Nanobody variants against the endonuclease VapC

The binder covers a mostly helical surface of VapC, a tRNA(fMet)-specific endonuclease from Halobacteria, where hydrophobic patches lie among acidic side chains and short loops. It is a nanobody, and it makes contact mainly through its CDR1 and CDR3 loops.

Target sequence: MKLLETSFLVDYLNEQPYTIEYLEANAQAEYAISTITLYEVYAGAIRSTASGETIETITDAIAWADVVAFDESAAREAADIRAALLDRGSSIPAPDILNTGVARSLGCELIATDEHFAEIPQLNTHNPRDSHS

Starting binder: QVQLQESGGGLVQAGGSLRLSCTTSGFTFLIAIVSWFRQAPGEEREFVGAITWRSGSTDYADSVKGRFTISRDNAKNTFYLQMNSLKTEDTAVYYCAAGSGVRYRTAESWHYWGQGTQVTVSS

Structure prediction before any mutation:
Amino acid sequence: MKLLETSFLVDYLNEQPYTIEYLEANAQAEYAISTITLYEVYAGAIRSTASGETIETITDAIAWADVVAFDESAAREAADIRAALLDRGSSIPAPDILNTGVARSLGCELIATDEHFAEIPQLNTHNPRDSHS
Amino acid sequence: QVQLQESGGGLVQAGGSLRLSCTTSGFTFLIAIVSWFRQAPGEEREFVGAITWRSGSTDYADSVKGRFTISRDNAKNTFYLQMNSLKTEDTAVYYCAAGSGVRYRTAESWHYWGQGTQVTVSS
């Protein structure tokens, strides 16, 4: 299962070609989106009224993915991740740590574009922007 | 890869009717919304209407409301624009766009477009 991180999802909702190409090339995969990512995307849509963007249109656009909650198992994983990052002096935004906790708790590959996710111990990450085509 | 093809354009007298089709091919799970746009010479692409894949909800530009109807046949990956009570100002190239369509009224927010089909309404 592949967990789609917030930056990737935002780029997909803006129809960025690399996201569409990735999803087409990996059509057989199972996709998940965390409630942490949905919170961030919904908060943005509520503050912006650009061209009909709403929670309903976003929900329709992602209907092919499973919504996964930030639960107790994810909280334990996120806490362990945060501790490991502090021990080595790394600084990663709290929502990103929470999302990595979800990914690790479920054994997901995290699909993300920010380089800092590669620093997370015992987490499979893939950056689809790293593809040359 | 998603490809779109419009068909059904032509010459029609004012007050007449015409039905356009937009057929999608390639991988379709990414298509949540299909929109119709039109472009008259020297003008920007103008929103005509949209339909959602799953719910079948529709939205229309004020200029065509009550005259145009969008429908879908998901089994054929085909979307229709039924144009009734046509006016000379409806003369344009008609385009379909498909994708996530979160900002479906905005022409700049679409990755997939058809090549267009000409509609000419004579008086």

All structures and outcomes here are computed predictions, with no experiment behind them. Each trial mutates the reference, meaning the best design so far, and is compared with it. Numbering runs sequentially along each chain and follows no antibody scheme.

1. Problem: Binder Y112 rests on target I20 and hydrogen-bonds to E24, while binder S109 grazes target E15. What do S109N and Y112I do? Solution: The variant ranks lower. N109 only brushes the target, and I112 has no lasting contact. Losing the tyrosine's ring and hydroxyl is a plausible cause, though neither mutation is tested alone.

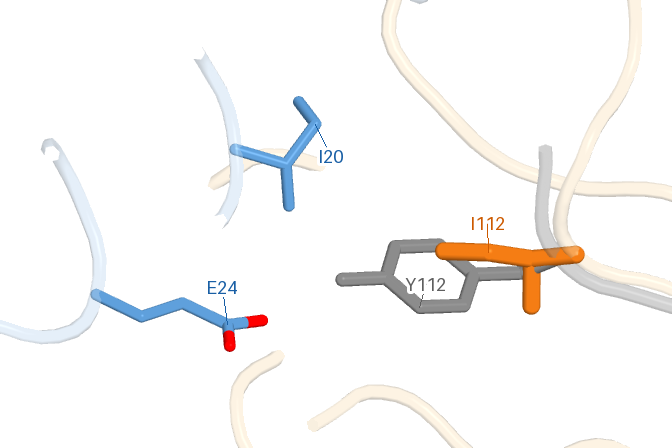
Y112I near target I20 and E24, with the old side chain gray, the new one orange and target residues blue. Here and below, any dashes link polar atoms that lie close in one sampled model; only those that persist from model to model count as bonds in the text.

2. Problem: In CDR3, binder H111 lies against target E15, P17 and I20. How does H111Y fare? Solution: It is expected to enhance affinity and becomes the reference. Tyrosine still covers P17 and I20 and adds a hydrogen bond to target E21, so its greater reach probably suits this helix.

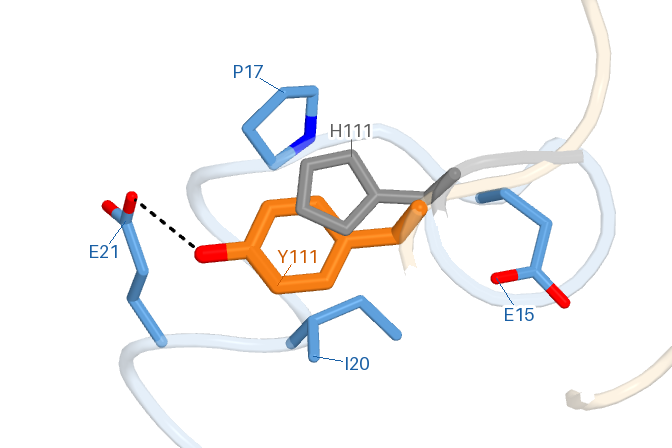
H111Y beside target E15, P17, I20 and E21.

3. Problem: Binder F27 meets target E24 and A27, and binder Y111 meets target P17, I20 and E21. What follows from F27Y with Y111V? Solution: The pair ranks far lower. Y27 holds only E24, and V111 merely skims target E15. Valine may be too short, although F27Y could share the blame.

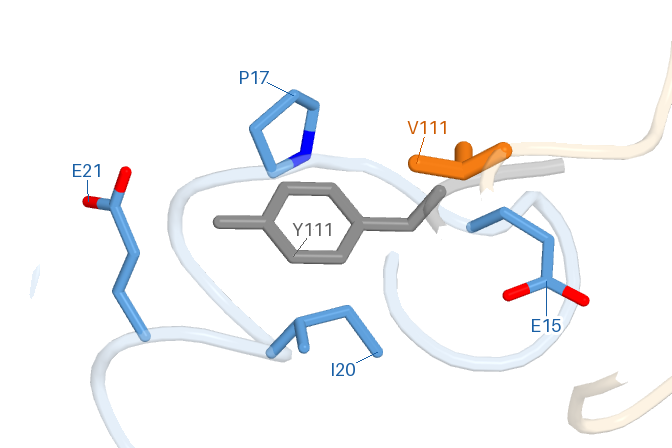
Y111V with target E15, P17, I20 and E21.

4. Problem: Binder T52, in CDR2, has no stable partner on the target. Does T52S matter? Solution: The ranking is essentially unchanged, and the reference stays. S52 just grazes target D60, suggesting that threonine's extra methyl group contributes little.

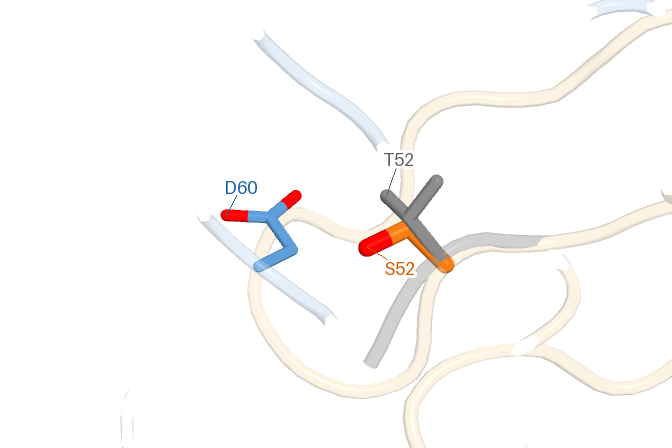
T52S near target D60.

5. Problem: Binder T52 makes no lasting contact, while S100 in CDR3 touches target Y12 and hydrogen-bonds to E15 and the L13 backbone. What if T52S comes with S100N? Solution: This design ranks higher, and both mutations carry forward. N100 keeps the E15 bonds, bonds to the Y12 backbone and nestles among target Y12, L13, E15 and A61. Since T52S alone is neutral, the gain likely comes from the larger amide filling this site.

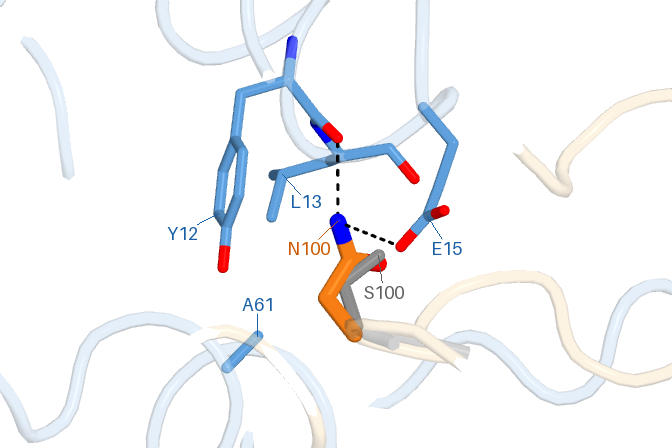
S100N among target Y12, L13, E15 and A61.

6. Problem: Binder I33 has no regular target contact, while binder Y104 lies on target G52 and bonds to S51, backbone to backbone. How do I33A and Y104H compare? Solution: Together they are expected to enhance affinity, and both join the reference. H104 makes the same contacts as the tyrosine and A33 gains none, so the contacts leave the improvement unexplained.

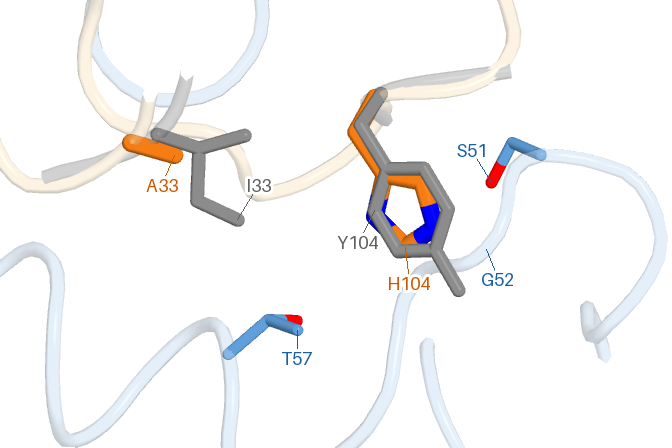
Y104H and I33A with target S51, G52 and T57.

7. Problem: Binder V102 sits among target L13, E53, T57 and I58, and binder T106 brushes target S51. What comes of V102I with T106K? Solution: A large reduction in affinity is expected. I102 scarcely reaches T57, K106 finds no partner, and binder H104 loses its bond to S51. The bulkier isoleucine may displace the loop, but the lysine could also contribute.

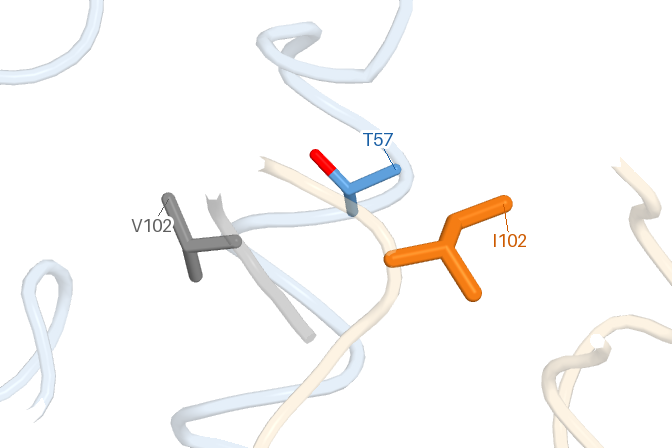
V102I near target T57, with the old binder laid onto the new pose.

8. Problem: Binder F29 rests on target A27 and W64, while binder N100 bonds to target Y12 and E15. Where do F29L and N100P place the design? Solution: It ranks far lower, and no reliable bound arrangement emerges. Proline lacks both a backbone NH and asparagine's amide, which may undo those bonds, though the effect of F29L cannot be separated.

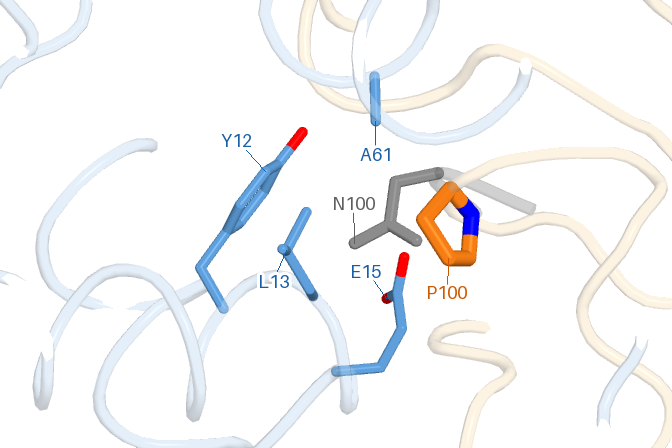
N100P with target Y12, L13, E15 and A61, the variant laid onto the earlier design's pose.

9. Problem: Binder V102 fits against target L13 and I58 and bonds to the E53 backbone, while binder S109 now touches target N14. What about V102Y and S109N? Solution: They are expected to reduce affinity sharply. Y102 instead meets target E56 and T57, hydrogen-bonding to E56, while N109 makes only glancing contact. Binder H104 also lets go of target S51 and G52, suggesting that the ring is too large for valine's site.

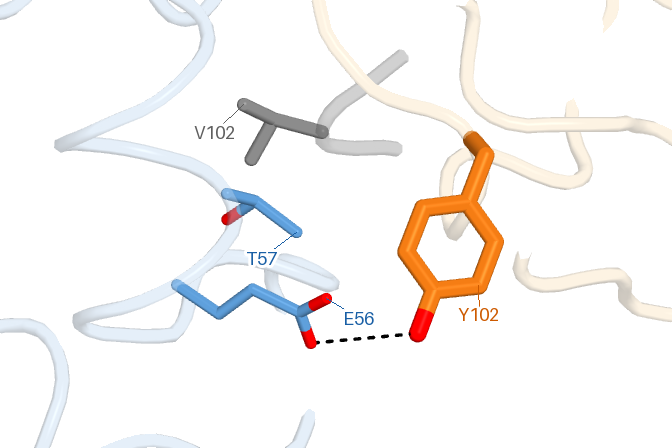
V102Y near target E56 and T57, with the old binder laid onto the new pose.

10. Problem: Binder S57 skims target E56, and binder Y111 now covers target E15, P17 and I20. What is the effect of S57G with Y111M? Solution: The variant ranks about level with the reference, which is kept. G57 has no steady partner, while M111 lies on E15 and I20. Methionine's length may let it stand in for tyrosine, and new hydrogen bonds from binder T28 and S55 may offset what is lost.

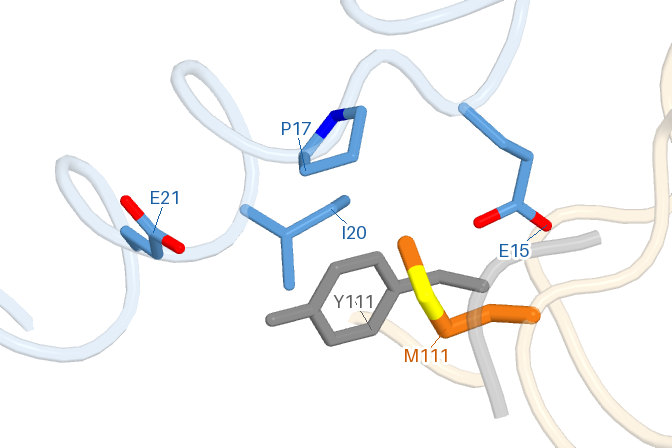
Y111M beside target E15, P17, I20 and E21.

11. Problem: Binder G99 lightly touches target E15, to which binder Y111 bonds through its backbone. How does the design respond to G99L and Y111T? Solution: It ranks much lower, and its placement on the target is uncertain. Leucine could crowd the loop, or threonine could be too short to cover the helix.

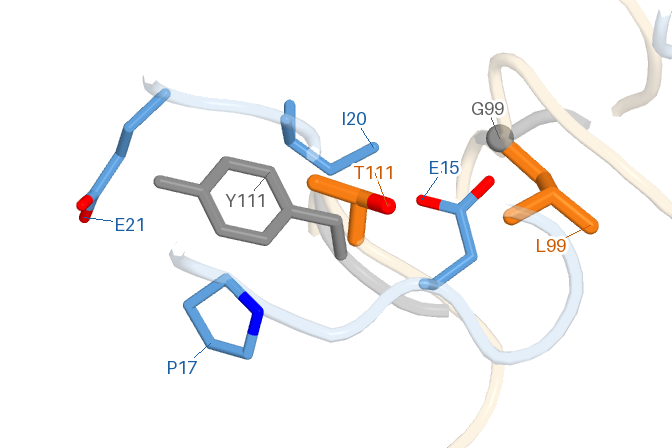
Y111T and G99L with target E15, P17, I20 and E21, the variant laid onto the earlier design's pose.

12. Problem: Binder N100 bonds to target Y12 and E15, while binder R103 bonds to target N14 and lies along S51 and E53. What do N100L and R103Y bring? Solution: They are expected to reduce affinity greatly. The modelled complex is too uncertain to read, but losing the amide, or the positive charge near acidic E53, may be responsible.

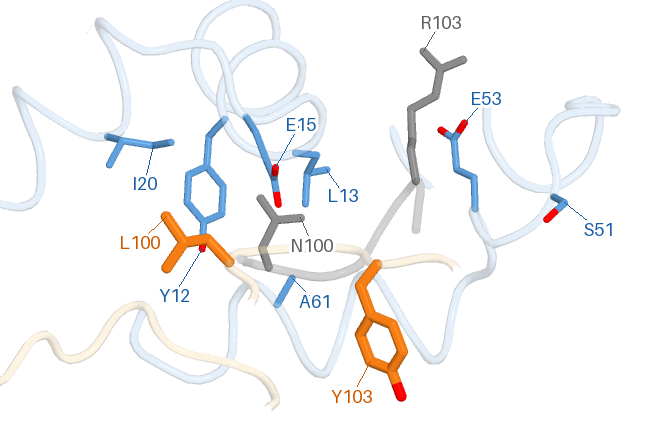
N100L and R103Y with target Y12, L13, E15, I20, S51, E53 and A61.

13. Problem: Binder V102 bonds to the backbone of target E53, and binder R103 to target N14. Where does V102I with R103N land? Solution: It ranks far below the reference. This time isoleucine occupies valine's site, and N103 touches target A50 and bonds to the S51 backbone, but both original bonds disappear. Packing alone seems insufficient, though either mutation could be at fault.

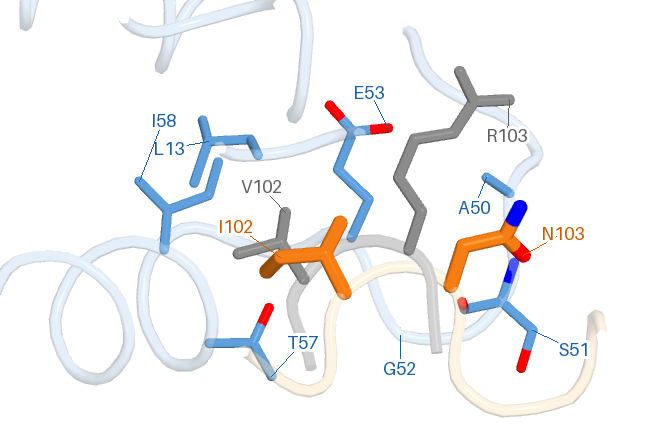
V102I and R103N with target L13, A50, S51, G52, E53, T57 and I58.

14. Problem: Binder G101 makes faint contact with target E15 and T57. What does G101Y change? Solution: It is expected to reduce affinity. The ring settles on T57, but neighbouring binder N100 stops packing against target Y12. Glycine's small size or flexibility probably helps the loop sit well.

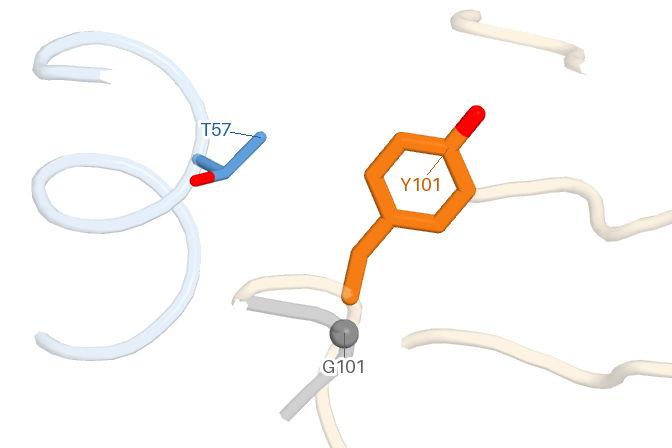
G101Y beside target T57.

15. Problem: Binder N100 and Y111 both touch and hydrogen-bond to target E15. How do N100D and Y111P fare? Solution: The pair ranks far lower, with no dependable binding geometry. Aspartate may be repelled by E15, and proline cannot donate a backbone hydrogen bond, so either could account for the drop.

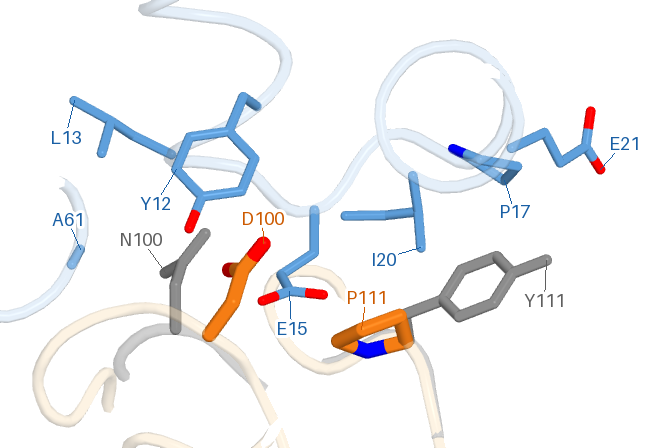
N100D and Y111P with target Y12, L13, E15, P17, I20, E21 and A61, the variant laid onto the earlier design's pose.

The best design is the reference from trial 6. It carries I33A, T52S, S100N, Y104H and H111Y, ranks far higher than the start and has a confidently predicted interface.

Final binder: QVQLQESGGGLVQAGGSLRLSCTTSGFTFLIAAVSWFRQAPGEEREFVGAISWRSGSTDYADSVKGRFTISRDNAKNTFYLQMNSLKTEDTAVYYCAAGNGVRHRTAESWYYWGQGTQVTVSS

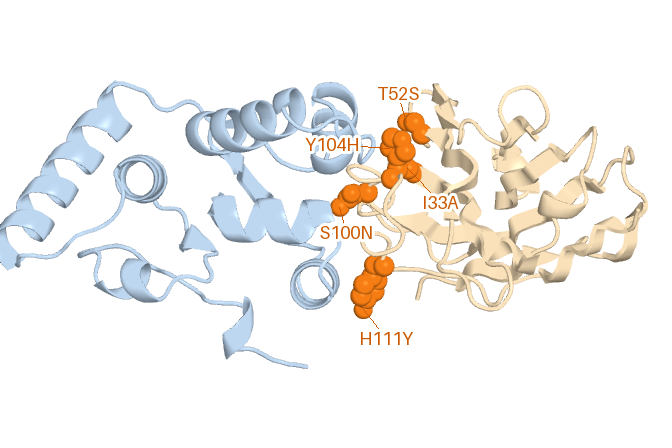
The whole final complex, with the target pale blue, the binder pale orange and side chains that differ from the start as orange spheres.

The predictions favor a binder whose CDR3 carries most of the interface. They prefer a neutral amide at 100 for target Y12 and E15, glycine at 101, a compact valine at 102 against target L13 and I58, and arginine at 103 between target N14 and E53. The backbone at binder positions 104 and 105 pairs with target S51. Binder position 111 suits a long side chain, tyrosine or methionine, over target I20, and binder Y112 offers a hydrogen bond to target E24. In CDR1, hydrophobic F29 and L30 cover the patch around target W64.

The predictions disfavor bulk at binder positions 101 and 102, short side chains at 111, proline, leucine or aspartate at 100, and replacing R103 or Y112. Apart from the case of 101, these cautions rest on paired mutations, so the cost of each on its own remains uncertain.